Interviewer: What surface does this minibinder cover on its target, a DUF968 domain-containing protein?

The target sequence is: MDGNGMNARLGNLAGKPSLGLKQPKAKARPDYLDAVRQMPCIICEEWGLVQASRTEAHHVFHGRFSQRKTPDEMAVPLCLDHHEGNGPDKTKIAIHLAKTEWREVYGNDFDYTPRIQDRLRHLLEK

The 67-residue starting binder is: SREEREREFERMADEAVELARGGDYKEPFRKMLEKLLKLGLTPSSKRAIRMMVRAVRRIKEAARAAQ

Predicted starting complex, target first:
Amino acid sequence: MDGNGMNARLGNLAGKPSLGLKQPKAKARPDYLDAVRQMPCIICEEWGLVQASRTEAHHVFHGRFSQRKTPDEMAVPLCLDHHEGNGPDKTKIAIHLAKTEWREVYGNDFDYTPRIQDRLRHLLEK
Amino acid sequence: SREEREREFERMADEAVELARGGDYKEPFRKMLEKLLKLGLTPSSKRAIRMMVRAVRRIKEAARAAQ
Repeated sequence: MDGNGMNARLGNLAGKPSLGLKQPKAKARPDYLDAVRQMPCIICEEWGLVQASRTEAHHVFHGRFSQRKTPDEMAVPLCLDHHEGNGPDKTKIAIHLAKTEWREVYGNDFDYTPRIQDRLRHLLEK
Repeated sequence: SREEREREFERMADEAVELARGGDYKEPFRKMLEKLLKLGLTPSSKRAIRMMVRAVRRIKEAARAAQ
């Protein structure tokens, strides 16, 4: 029974220094992803383009060297044309089809995350 | 023809590069895309995408050179 000075943080005891294992994954936030899906495509908005398809939630690639799916709270809104490339407007580059070219033209996807997080701050402060 | 459309693309890219020498590349890039849409020129192939990327690199470099 270790309920005294340490009990307020029992979760911290479970989070002892790693035994060589990966860090815990971030908590799933489906509410955040739903909110992202309701936003305009950040690329269409940033570059003044007409959005021709629904918005999806894109989990940003955390730098070129990250293999791990980024947390839901880092997701950014991309229309079908900028995300998967299965939309009607072929003047747009889809990040999943041409990742390097997308970054050359539009910039790094993760650089848009702070703006989205600011707009959805009410979800992050809960 | 494809050659004629590619020459039109290159002219638009050159124009956008000149505008970018004013130090901002976003507005010249947006204007280039507007012209592409009006002319029905789309990056529908790997070659067209590479042409777009090359143009964007030139536009960004021109803006950066101007500070």

Designer: It covers a largely hydrophobic patch around target W47, L49, V105 and Y106, acidic helix residues including E46, E101 and E104, and a loop carrying K90 and T91. The binder meets these with its second and third helices and the loop between them. Nothing here has been assayed; all structures and effects on binding are model predictions.

Interviewer: Each change goes into the best design so far, the template. What does I49Y do? In binder helix 3, I49 rests against target E101.

Designer: That design is predicted to bind worse, so the template stays. It has no reliable modelled placement, leaving no new contacts to read. The tyrosine ring may be too bulky here.

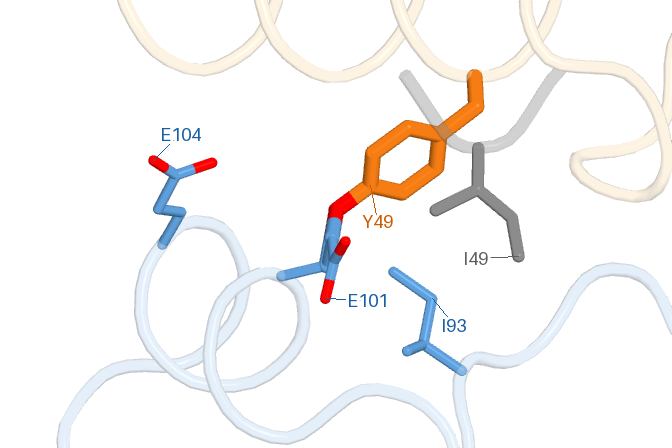
I49Y is shown with target I93, E101 and E104, with the old side chain gray, the new one orange and target residues blue. In every panel, a dashed line is a polar contact in that particular model; some don't hold up in repeat predictions, and the text doesn't count them.

Interviewer: And V56L, further along that helix, where valine touches target V105?

Designer: It is also predicted to bind worse, and valine stays. The binder's position becomes uncertain. Since both residues are hydrophobic, the likely problem is leucine's extra length or different branching.

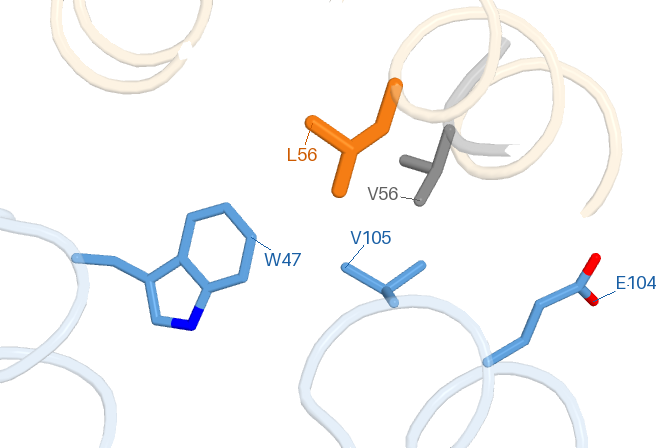
V56L is shown with target W47, E104 and V105.

Interviewer: In the binder's loop, P43 lies against target K90 and T91. What about P43V?

Designer: This design is predicted to bind far better and becomes the template. V43 touches target T91 and K92, and its backbone hydrogen-bonds to that of K90. Proline has no backbone NH and restricts the chain's shape, so replacing it plausibly lets the two loops pair.

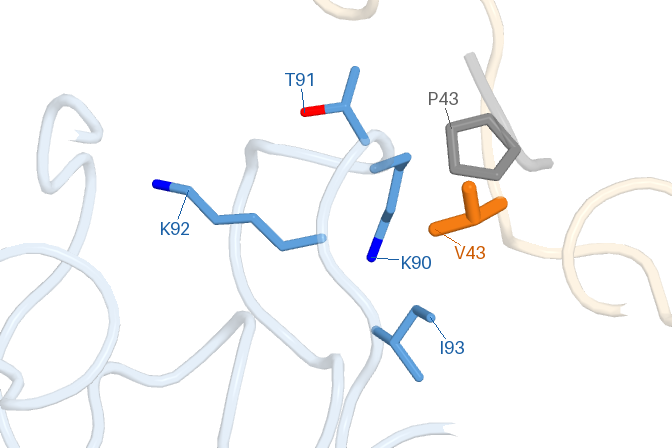
P43V appears beside target K90, T91, K92 and I93.

Interviewer: K26, in binder helix 2, forms a salt bridge with target E46 and leans on W47. How does K26R fare?

Designer: Predicted binding is about the same, so the template keeps lysine. Arginine preserves both interactions, suggesting that either long, positive side chain serves.

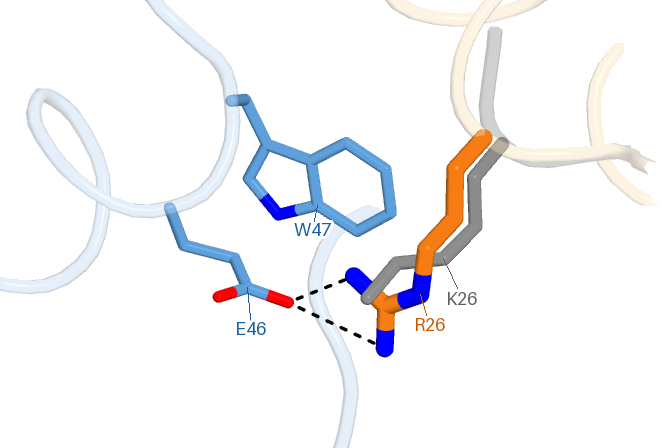
K26R is shown with target E46 and W47.

Interviewer: What about V43Y? The binder's valine has that backbone bond to target K90 and touches T91 and K92.

Designer: Tyrosine is predicted to bind worse, and valine stays. Y43 keeps those interactions and also reaches target I93, so the contacts don't explain the decline. Touching more of the target need not improve a design.

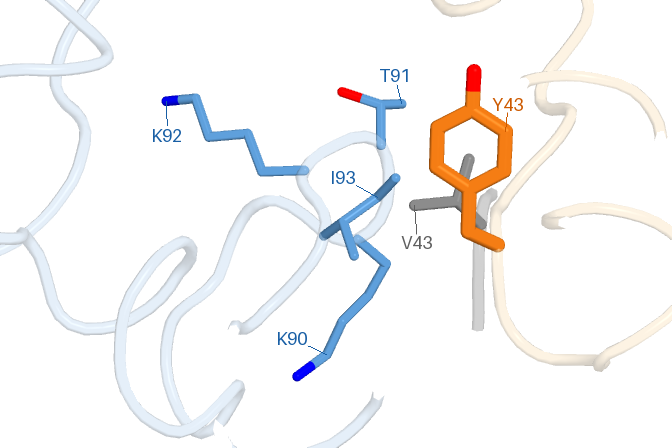
V43Y appears beside target K90, T91, K92 and I93.

Interviewer: And K26Y, replacing the binder lysine that pairs with target E46 and lies against W47?

Designer: The design is predicted to bind worse and is set aside. Tyrosine still meets W47, but a hydrogen bond to the E46 backbone replaces the salt bridge. Given that arginine is tolerated, positive charge probably matters here.

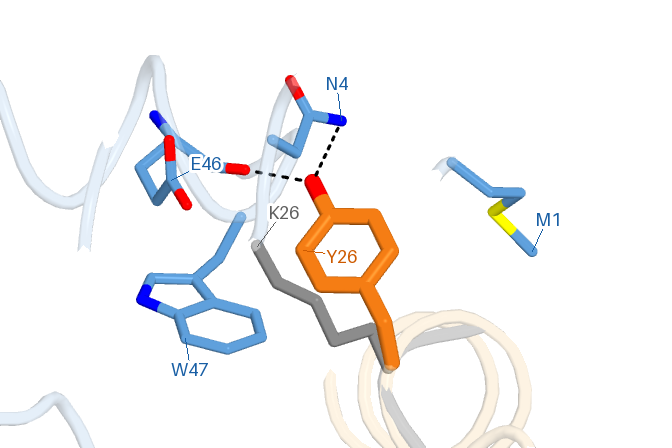
K26Y is shown near target E46 and W47, with the old binder laid onto the new pose.

Interviewer: L36, in binder helix 2, touches target T91. What follows from L36R?

Designer: It is predicted to bind about as well, and the template is unchanged. Arginine finds no lasting contact with the target, while binder L33 gains one with target W47. The leucine's contact may be dispensable, or the new one may compensate.

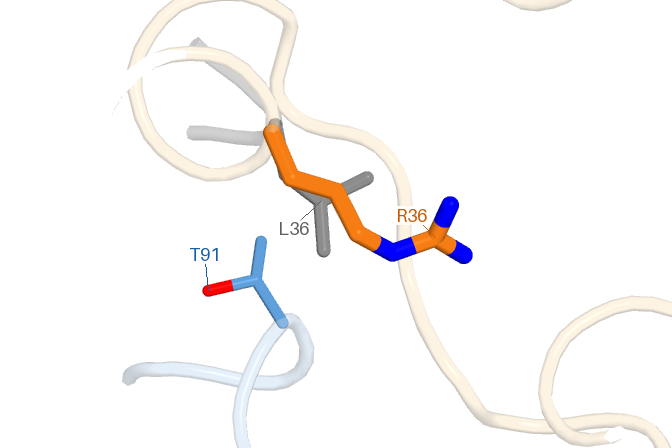
L36R is shown with target T91.

Interviewer: How about V53R? This valine in binder helix 3 sits against target E101 and E104.

Designer: That one is predicted to bind far worse, so valine stays. No dependable arrangement of the complex emerges. Acidic neighbours might seem to invite arginine, but glutamates also have nonpolar stems, and the space beside them may fit only a compact residue.

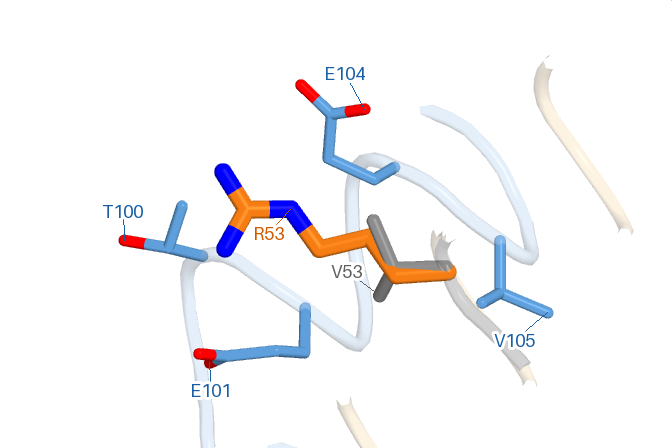
V53R appears with target T100, E101, E104 and V105.

Interviewer: What does V43R do, where the binder's backbone pairs with target K90 and valine contacts T91 and K92?

Designer: It is predicted to bind far worse and is dropped. The binder cannot be placed with any certainty. Bulk could hurt, as it may with tyrosine, and positive charge near the target's lysines could add to the cost.

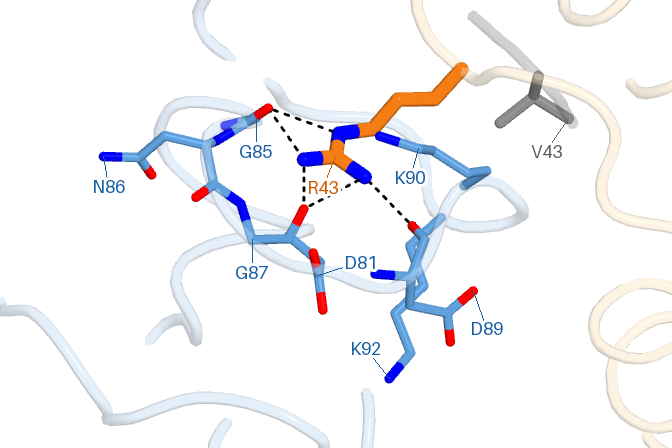
V43R is shown with target residues including D89, K90 and K92.

Interviewer: Next door in the binder's loop, S44 only grazes target K90. What about S44R?

Designer: Here the design is predicted to bind far better, so the template now carries P43V/S44R. Arginine lies against target G85 and K90, and binder K26 gains close contact with target E46. The longer side chain's reach seems to outweigh having its positive charge near K90.

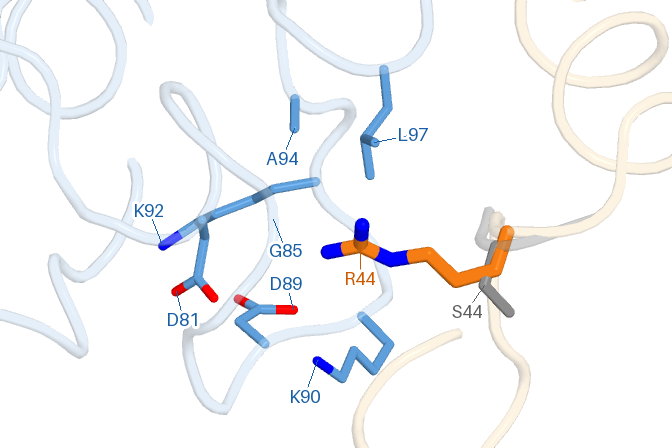
S44R is shown with target residues including G85, K90, K92 and L97.

Interviewer: In this template, R30 on binder helix 2 covers target G48 and L49. How does R30W do?

Designer: With tryptophan it is predicted to bind far worse, so arginine stays. W30 meets target W47 instead. Binder K26 loses its packing against target E46 and W47, and binder F29 loses target Y106. The broad ring probably disrupts the fit of its neighbours.

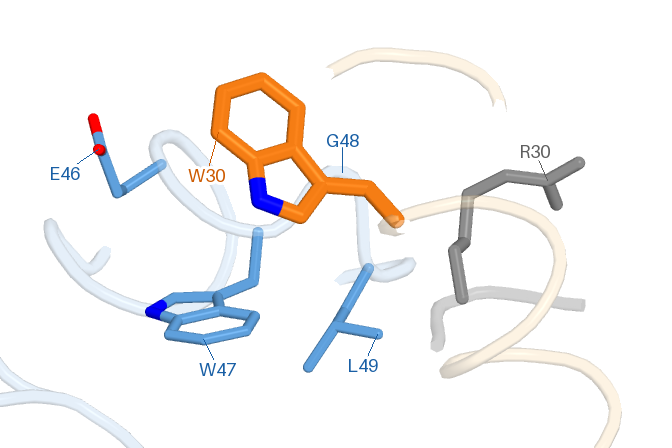
R30W appears beside target E46, W47, G48 and L49.

Interviewer: And R44T, replacing the binder arginine that reaches target G85 and K90?

Designer: This design is predicted to bind far worse, and the template holds. Threonine touches only K90. Elsewhere, binder K26 loses packing with target E46, binder R30 loses target L49, and binder K60 loses a hydrogen bond to the target's V105 backbone. Like serine, threonine may be too short to steady the interface.

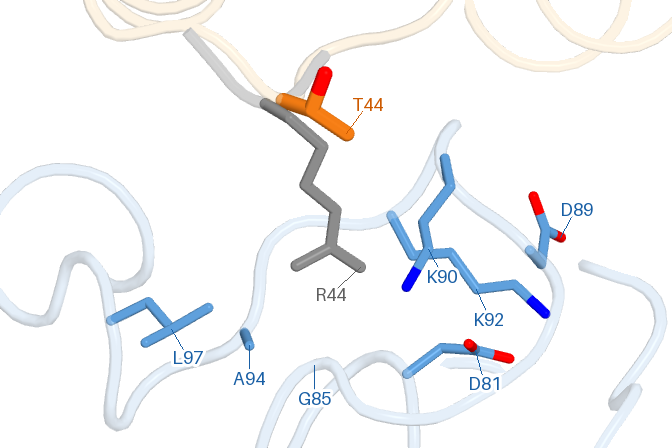
R44T is shown with target residues including G85, K90, K92 and L97.

Interviewer: What happens with I49H, at the binder isoleucine resting on target E101?

Designer: It is predicted to bind far worse, so isoleucine remains. Histidine still touches E101, but the binder shifts. Its T42 leaves target K90, and its V43 loses both the backbone bond to K90 and contact with T91. Together with tyrosine, this suggests that rings fit poorly at 49.

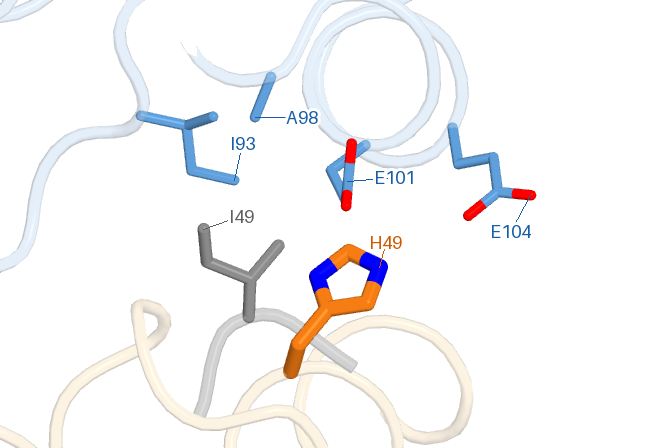
I49H appears with target I93, A98, E101 and E104.

Interviewer: F29, in binder helix 2, nestles among target W47, V105 and Y106. What does F29Y do?

Designer: The design is predicted to bind better, and the change joins the template. Tyrosine keeps those contacts, adds target L49 and hydrogen-bonds to Y106. Binder L33 also gains target T91, and binder R44 hydrogen-bonds to the target's K92 backbone. The hydroxyl likely adds a polar anchor while the ring preserves the hydrophobic fit.

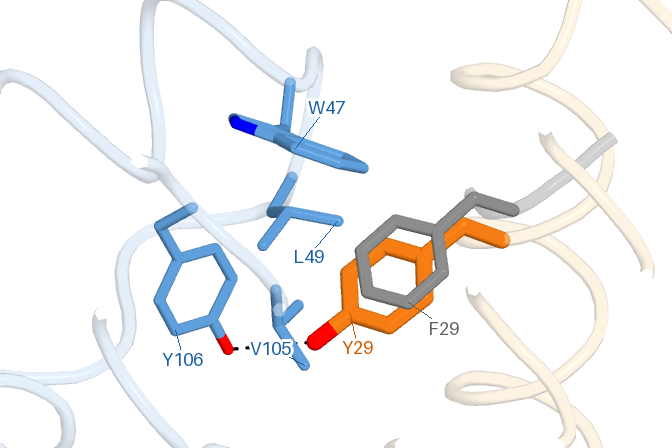
F29Y is shown with target W47, L49, V105 and Y106.

Interviewer: And T42S, where the binder's loop threonine lies against target K90?

Designer: Predicted binding is essentially unchanged, and threonine stays. Serine only brushes K90, which suggests that threonine's extra methyl group contributes little.

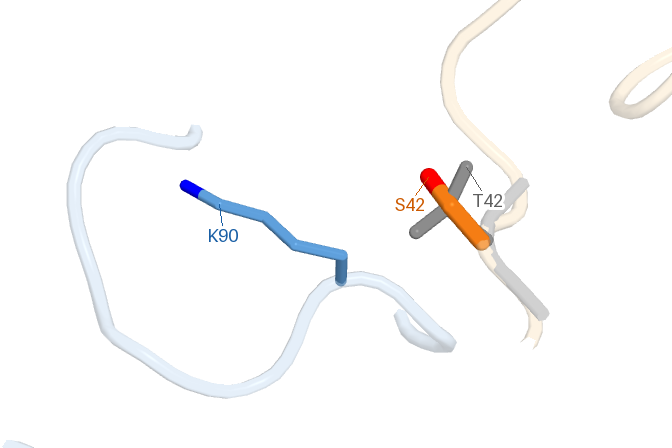
T42S appears beside target K90.

Interviewer: L37, in binder helix 2, contacts target T91. What about L37I?

Designer: The two designs are predicted to bind similarly, so the template keeps leucine. Isoleucine also touches T91, and this spot apparently accepts either branching pattern.

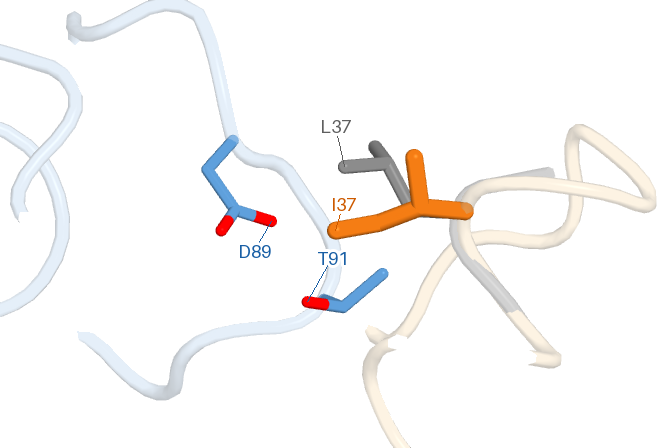
L37I is shown with target D89 and T91.

Interviewer: Binder R44 now touches target L97 and the similarly charged K90, and hydrogen-bonds to the K92 backbone. How does R44E fare?

Designer: It is predicted to bind about equally well, so arginine stays. Glutamate retains only the K90 contact. Removing the repulsion may offset the lost interactions, although no salt bridge appears. Considering serine and threonine too, length seems to matter more here than the sign of the charge.

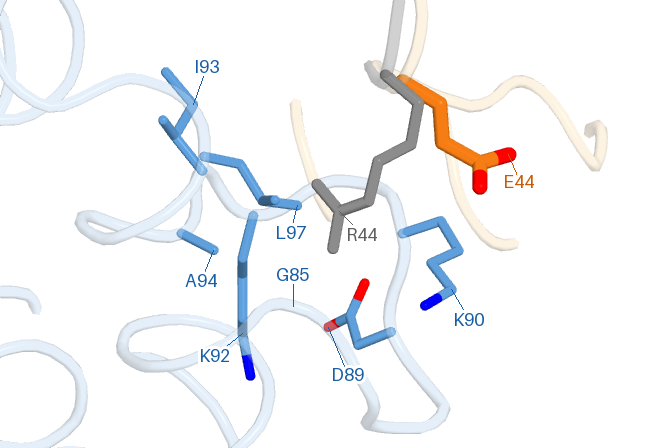
R44E is shown with target residues including K90, K92 and L97.

Interviewer: Which design comes out best overall?

Designer: P43V/S44R/F29Y, which is predicted to bind far better than the starting binder, with a confidently modelled interface.

Its sequence is: SREEREREFERMADEAVELARGGDYKEPYRKMLEKLLKLGLTVRSKRAIRMMVRAVRRIKEAARAAQ

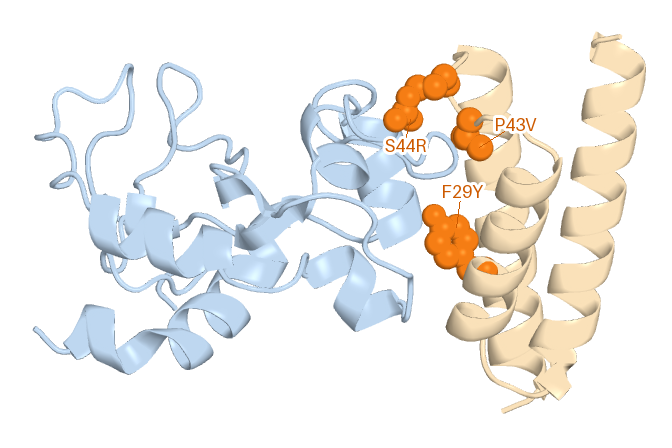
The whole final complex shows the target in pale blue and the binder in pale orange, with the side chains changed by P43V/S44R/F29Y as orange spheres.

Interviewer: So what does this target want from a binder?

Designer: In the binder's loop, the predictions favor a compact residue at 43 whose backbone can pair with target K90, and a long side chain at 44, either arginine or glutamate. On helix 2, they favor tyrosine at 29 to fill the hydrophobic patch and bond to target Y106, a positive residue at 26 facing target E46, and arginine over tryptophan at 30. On helix 3, they favor keeping the branched hydrophobic I49, V53 and V56 against the target helix bearing E101 and V105. Binder R57 and K60 add polar links to that helix, though no design tests them.

Binder positions 36, 37 and 42 tolerate the changes tried. The predictions argue against proline or large residues at 43, short ones at 44, losing the charge at 26, rings at 49, and larger side chains at 53 or 56.